Side-chain substitutions in a minibinder against ribosomal protein bS16

The target was the bacterial small ribosomal subunit protein bS16.

Target sequence: MALKIRLQRHGATHRPFYRMVVTEASARRDGRFVEVLGTYEPQASKPENELSVKLDRVDYWKSVGAKPTDTAASLIRKARREAPAETEA

Starting binder sequence: PTLEEVKMMMKILFPMYIHTMLEIEQLSDAGDDGPRPRRLKRRLRMIRALLRMYGDMKAELEAMQ

Here is the predicted structure of the unmutated complex.
């Protein structure tokens, strides 16, 4: 089964909210998710809440063959630019 | 433009960029290779160029302060 990392659109038409998920390529948009990897909320009241991506989980799923869509890849790149260098310690 | 205006434009444009890419993705999944995905790809190039332009302006304005 092919795995994808893709965005799901949620929220109202004038208040979009997106979830980044790992899913099977054949799954419906609202079908089962393997894992939620992050959120993108362009109208978040605080800048730190606008985009949240679990980059270690993204790296794991990519290493096992999951393919990000172009849209997901763009958000992943944005999250990597904004990530603190030392998040663990 | 002021730094505040540049930041506002980028805040408006980035969601448009994401939405446009998602629509292109959905049309591709449906096998549509007609005029609509071609129009959206032109729009995407425009939005990307604008985001680059405003990003460069932002960096320049921040360096001036």
């Amino acid at each position: 089964m092919a795995l994808k990392i893709r965005l799901q659109r949620h929220g109202a038409t004038h208040r979009p909210f997106y979830r980044m998920v790992v899913t099977e390529a054949s799954a419906r948009r609202d079908g089962r998710f393997v894992e939620v990897l992050g959120t993108y909320e362009p109208q978040a009241s605080k800048p730190e809440n606008e985009l949240s991506v679990k980059l270690d989980r993204v790296d794991y799923w990519k290493s096992v063959g999951a393919k990000p869509t172009d849209t997901a890849a763009s958000l992943i790149r944005k999250a990597r630019r904004e990530a603190p260098a030392e998040t663990e310690a | 433009p002021t730094l505040e205006e540049v930041k506002m434009m980028m805040k408006i444009l980035f969601p448009m960029y994401i939405h446009t890419m998602l629509e292109i993705e959905q049309l591709s999944d449906a096998g549509d290779d007609g005029p609509r995905p071609r129009r959206l790809k032109r729009r995407l190039r425009m939005i990307r160029a604008l985001l680059r332009m405003y990003g460069d302006m932002k960096a320049e304005l921040e360096a001036m302060q």

All structures and binding effects described here were predicted by computation, and none was measured.

The first design changed the binder from M to A at position 8 and from Q to N at position 65, and the predicted effect was neutral. Position 8 lay in the first helix and position 65 at the end of the chain, and neither made a lasting contact with the target before or after. The starting sequence remained the template, the best design so far and the basis for the next.

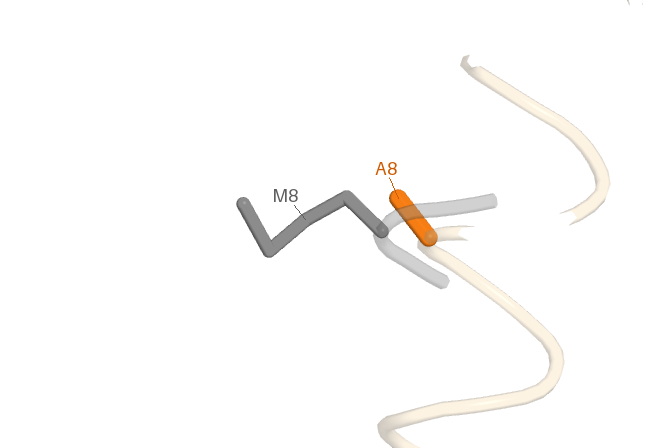
M to A at binder position 8, with the old side chain gray and the new one orange; target residues, blue in the close-ups, are too distant to appear here. In every panel, a dashed line is a polar contact in that particular model; a bond that most other predictions lack is treated as absent in the text.

The second design, F to M at position 14, gave a large predicted loss. In the template, this first-helix phenylalanine rested against the target's Y40, L75 and K78, whereas the variant could not be placed reliably on the target. Methionine is also hydrophobic, but its flexible chain probably made a poor replacement for a broad, rigid ring.

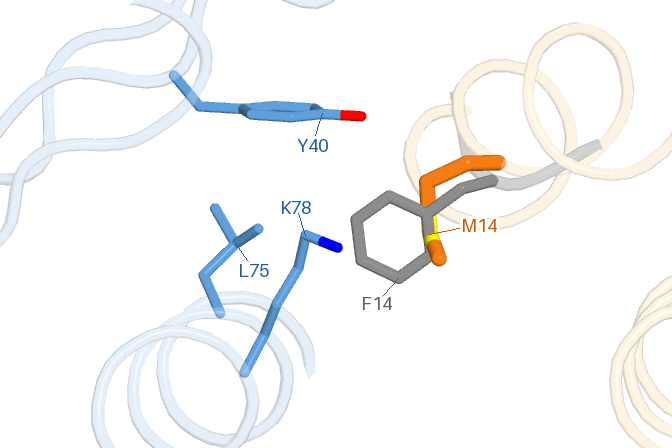
F to M at position 14, laid onto the template's pose beside target Y40, L75 and K78.

Changing E to D at position 25, farther along the same helix, was computed to be unfavorable. The glutamate had touched the target's T69 and formed a hydrogen bond with it; with aspartate, the binding arrangement became uncertain. Since aspartate keeps the charge but is one carbon shorter, reach appeared to matter here.

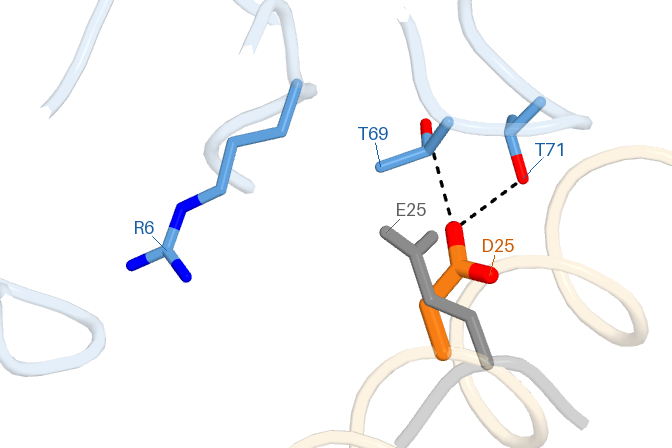
E to D at position 25, with target R6, T69 and T71.

Next came K to R at position 11 with L to R at position 22, a pair predicted to destabilize the complex greatly. The binder's K11 had only grazed target P42 and A44, while L22 had sat against target L7, Y18 and T71. No dependable model of the complex emerged. Placing a charge in leucine's largely nonpolar surroundings seemed the likelier cause, although the two substitutions were not separated.

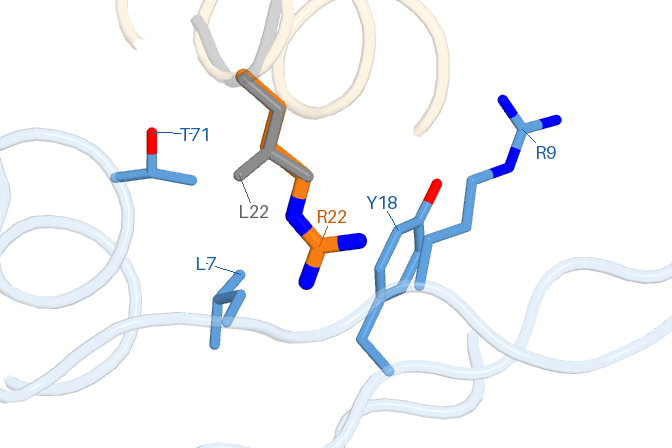
L to R at position 22, superimposed on the template's pose with target L7, R9, Y18 and T71.

For I to S at position 18, the predicted effect was strongly negative. The isoleucine, one helical turn from F14, had nestled among the target's Y40, T71 and L75, and the serine variant had no well-defined placement. A small polar side chain presumably left that hydrophobic surface uncovered.

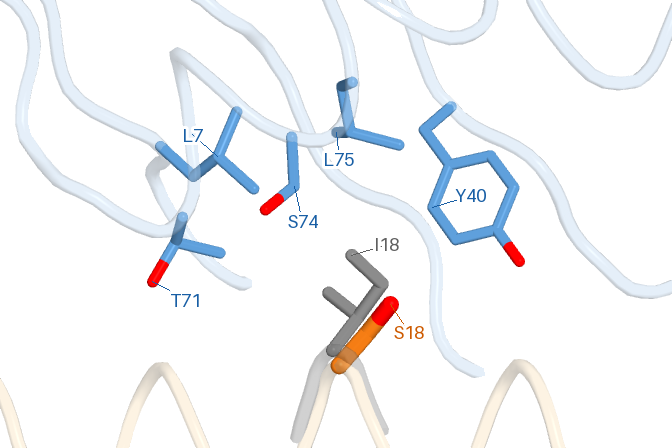
I to S at position 18, laid onto the template's pose among target L7, Y40, T71, S74 and L75.

A design combining F to I at position 14 with H to N at position 19 was far inferior by the score. It removed the ring that had lain against target Y40, L75 and K78, along with a histidine that lightly brushed target R9 and Y18. Its own contacts could not be assigned with confidence. The earlier methionine result pointed toward position 14, but a contribution from position 19 could not be excluded.

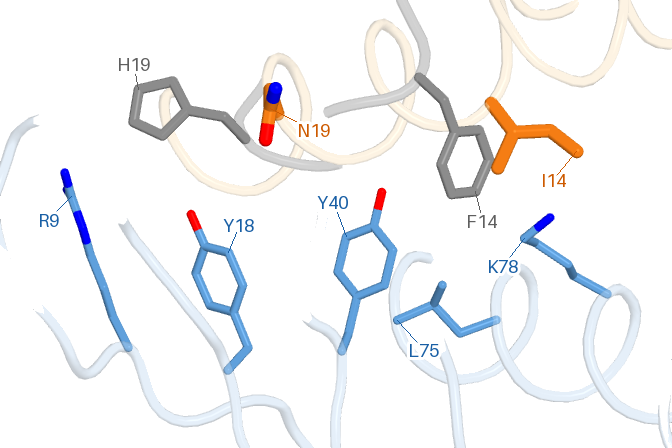
F to I at position 14 and H to N at position 19, with target R9, Y18, Y40, L75 and K78.

The substitution of I to H at position 18 brought a large predicted loss. Isoleucine's contacts with target Y40, T71 and L75 gave way to an uncertain complex. Histidine offers much more bulk than serine, so size alone did not seem sufficient; its flat, polar ring probably matched the site less well than a branched hydrocarbon.

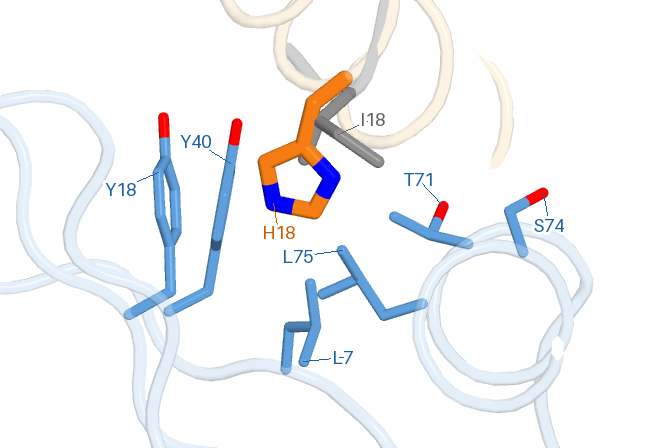
I to H at position 18, overlaid on the template's pose with target L7, Y18, Y40, T71, S74 and L75.

With E to R at position 25, the computed effect was highly unfavorable. The glutamate that had bonded to target T69 was gone, and no trustworthy arrangement took its place. Arginine reverses the charge and donates hydrogen bonds where glutamate accepts them, and either difference could have accounted for the result.

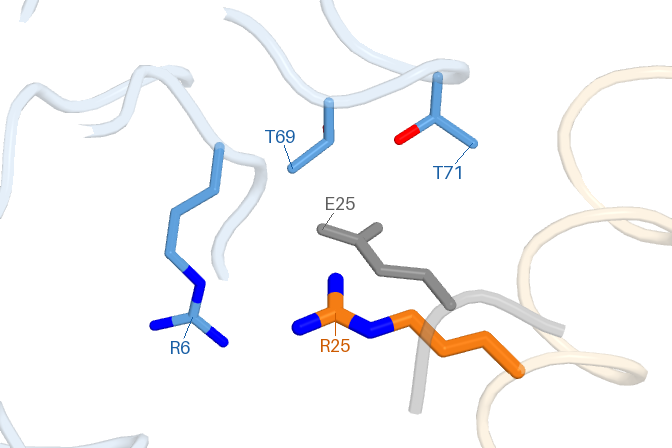
E to R at position 25, near target R6, T69 and T71.

The next design carried K to F at position 11 and F to N at position 14, and was predicted to destabilize the complex severely. The binder could no longer be positioned with confidence. A new ring at the fringe, where lysine had skimmed target P42 and A44, apparently could not make up for a small amide facing target Y40, L75 and K78, though the individual effects were unresolved.

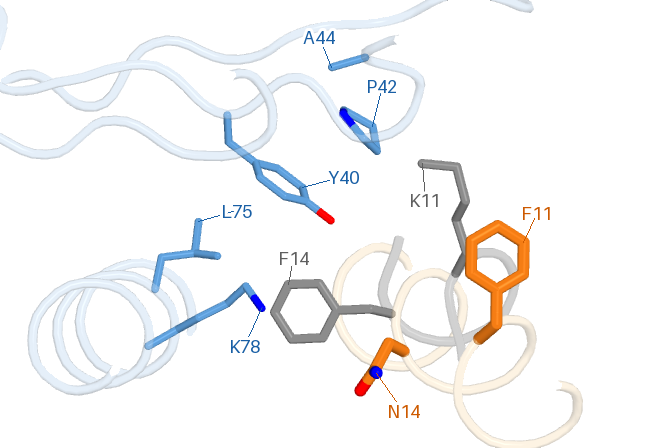
K to F at position 11 and F to N at position 14, with target Y40, P42, A44, L75 and K78.

E to S at position 25 had a strongly negative predicted effect. The variant lacked a reliable bound structure to compare with glutamate's contact at target T69. Serine can form hydrogen bonds, but it is uncharged and was probably too short to span the same gap.

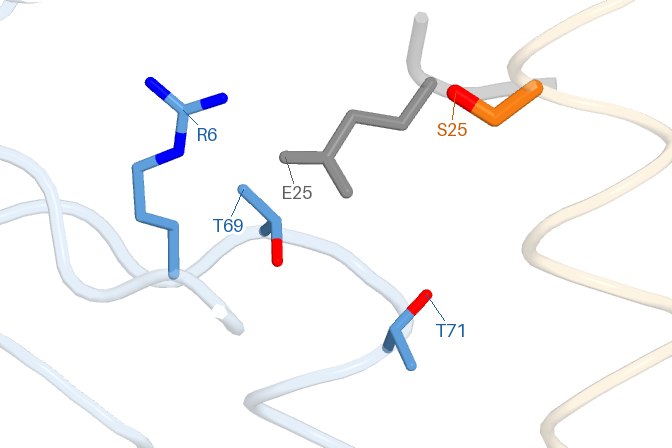
E to S at position 25, alongside target R6, T69 and T71.

Pairing K to F at position 11 with E to T at position 25 produced a large predicted loss. The lysine had been marginal to the interface, the glutamate had bonded to target T69, and the new design had no clear placement. Threonine shares serine's short reach, which made position 25 the more plausible cause without isolating it.

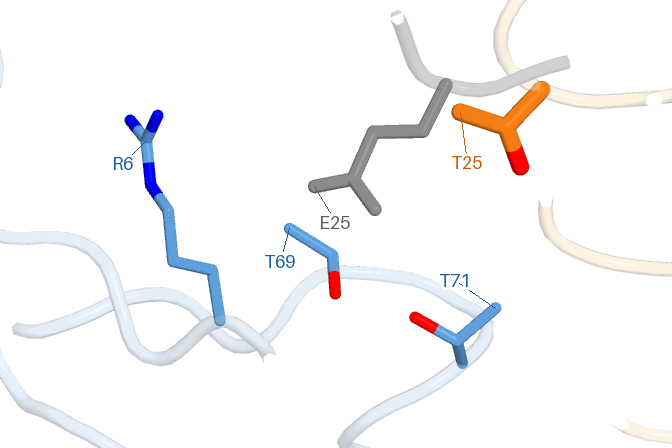
E to T at position 25, with target R6, T69 and T71.

K to Y at position 11 together with I to R at position 18 was computed to be very unfavorable. Again the mode of binding was unresolved. A long, charged side chain would be expected to fit poorly where isoleucine had met target Y40, T71 and L75, in line with the serine and histidine results, although the tyrosine's share was unknown. The template was still the starting sequence.

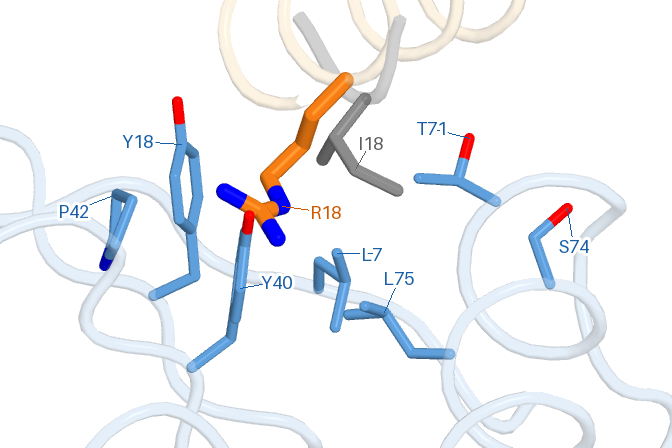
I to R at position 18, laid onto the template's pose with target L7, Y18, Y40, P42, T71, S74 and L75.

The substitution of L to Y at position 22 gave a large predicted gain. Leucine had contacted target L7, Y18 and T71; tyrosine lay against L7, R9 and Y18 on the target's strands and formed a hydrogen bond to the backbone of R9. Nearby, binder H19 gained a hydrogen bond to target Y18, binder E23 a salt bridge to target R9, and binder E25 a hydrogen bond to the backbone of target D70. The larger ring may have covered the strand surface better and settled the helix against its neighbors. This design became the template.

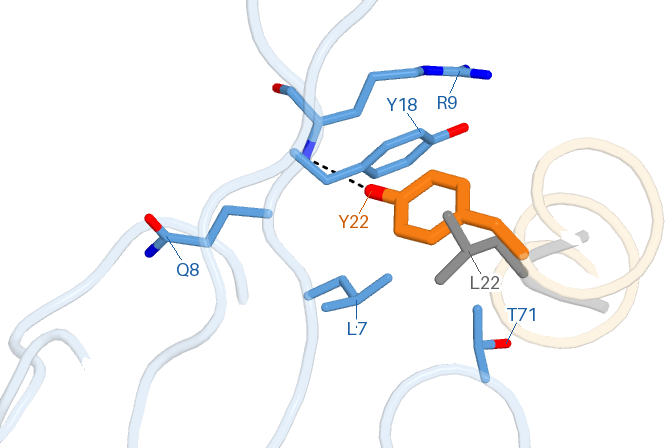
L to Y at position 22, with target L7, Q8, R9, Y18 and T71.

On this template, F to W at position 14 was inferior by the score. Tryptophan kept the contacts with target Y40 and K78 but lost the one with L75. Being aromatic was evidently not enough, and the larger ring system perhaps could not settle as deeply as phenylalanine.

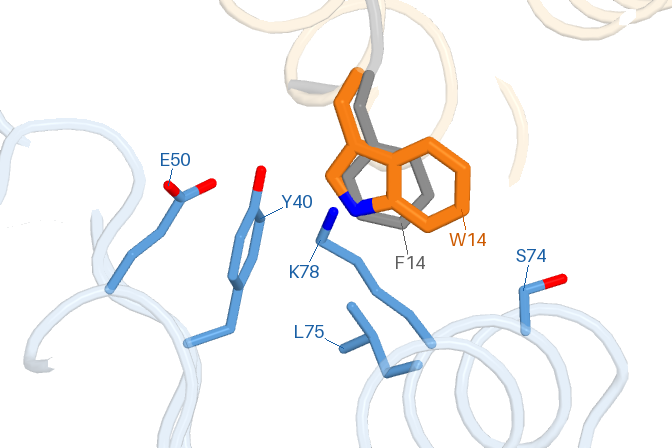
F to W at position 14, among target Y40, E50, S74, L75 and K78.

The predicted effect of F to Q at position 14 was negative. Glutamine made a hydrogen bond to target K78 but gave up the ring's packing against Y40, L75 and K78. Farther along the helix, binder E25 came to rest on target T69 and lost its hydrogen bonds to the backbone of D70 and T71. The new polar contact seemingly did not repay these losses.

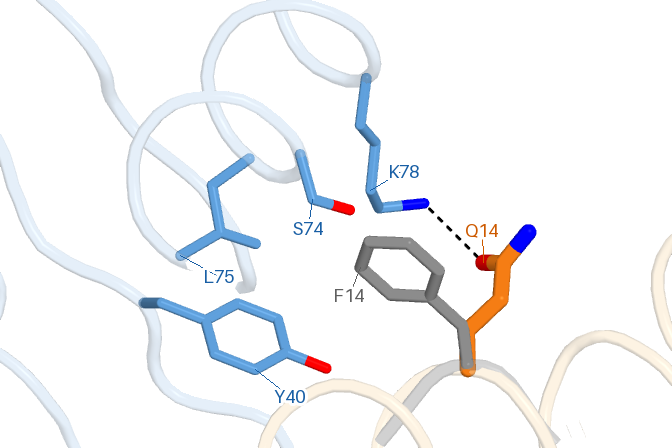
F to Q at position 14, with target Y40, S74, L75 and K78.

Y to S at position 22 with E to T at position 25 was predicted to destabilize the complex greatly. The template's tyrosine had covered target L7, R9 and Y18, and its glutamate had bonded to the backbone of target D70 and T71 and to the T71 side chain. With both shortened, no convincing complex was obtained, probably because neighboring points of attachment were removed together.

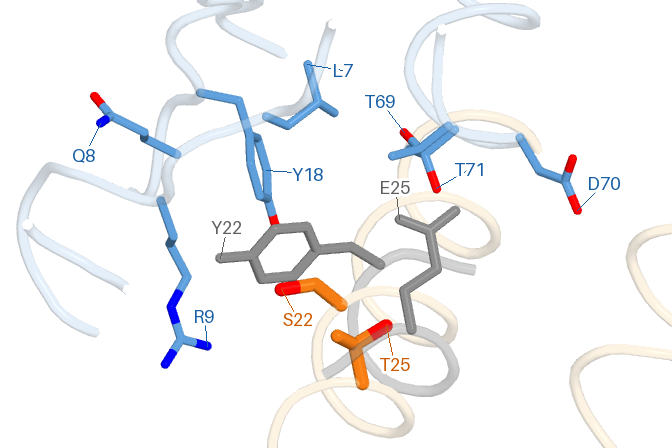
Y to S at position 22 and E to T at position 25, with target L7, Q8, R9, Y18, T69, D70 and T71.

Changing F to L at position 14 led to a large predicted loss. Like tryptophan, leucine met target Y40 and K78 but missed L75. Binder E25 also lost its hydrogen bond to the backbone of target D70, while binder D29 gained a salt bridge to target R6. The result suggested again that phenylalanine's shape mattered, although the contacts did not explain why leucine fared worse than glutamine.

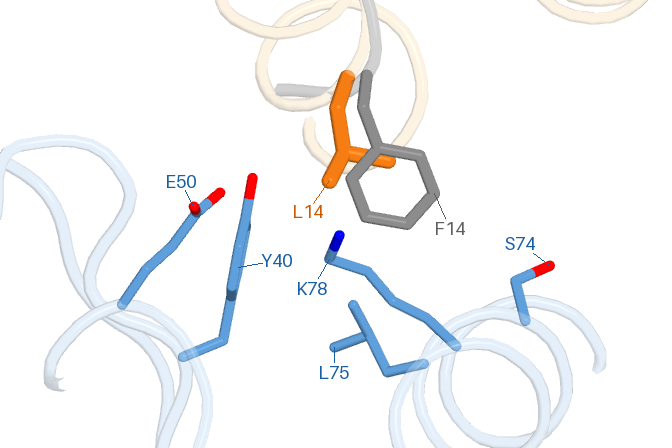
F to L at position 14, beside target Y40, E50, S74, L75 and K78.

P to T at position 15 left the score essentially unchanged. Threonine preserved proline's contact with target P42 and added a hydrogen bond to target Y40, and binder K11 gained one to the backbone of P42. Such bonds replace bonds to water, which may be why they brought no net benefit. The template kept its proline.

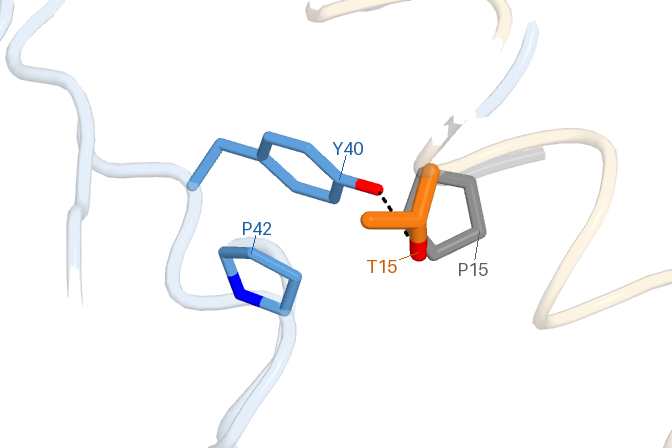
P to T at position 15, with target Y40 and P42.

Y to K at position 17 together with Y to F at position 22 was computed to be favorable. Position 17 only brushed target S74 with either side chain. Phenylalanine at position 22 retained the packing against target L7, R9 and Y18 but, lacking a hydroxyl, lost the hydrogen bond to the R9 backbone. That bond therefore appeared dispensable, and the ring the more important feature. The contacts did not explain the gain, and neither substitution could be credited alone. Both were carried forward.

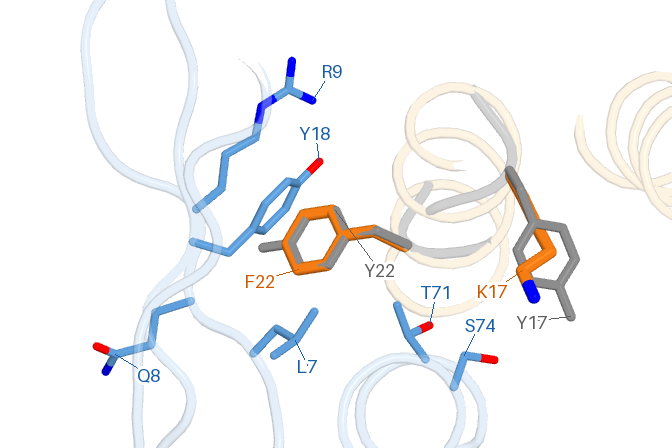
Y to F at position 22 and Y to K at position 17, with target L7, Q8, R9, Y18, T71 and S74.

That design was the best overall and far superior to the start by the score. It differed from the start by Y to K at position 17 and L to F at position 22, and its interface was predicted with confidence.

Final binder sequence: PTLEEVKMMMKILFPMKIHTMFEIEQLSDAGDDGPRPRRLKRRLRMIRALLRMYGDMKAELEAMQ

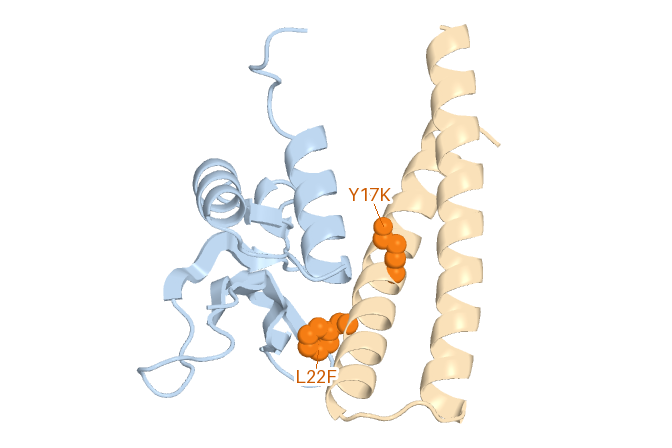
The final complex, with the target pale blue, the binder pale orange and the side chains that differ from the start as orange spheres.

Taken together, the predictions favored a binder presenting positions 14, 18, 22 and 25 along one face of its first helix. Phenylalanine was preferred at position 14, against target Y40, L75 and K78, and isoleucine at position 18, against target Y40, T71 and L75. Position 22 did best with an aromatic ring, phenylalanine or tyrosine, over target L7, R9 and Y18. Position 25 favored glutamate, which in the final model reached both the backbone and the side chain of target T71. Around these, binder P15 rested on target P42, binder H19 lay against target P16 and Y18 with a hydrogen bond to the latter, and binder M21 covered target D70, T71 and S74.

The predictions disfavored every replacement tried for F14, even hydrophobic ones, along with designs that put polar or charged residues at position 18, arginine or serine at position 22, or a shorter or positive side chain at position 25. They gave little reward to extra hydrogen bonds at the rim, and favored closely fitting hydrophobic side chains with a glutamate at one end of the patch.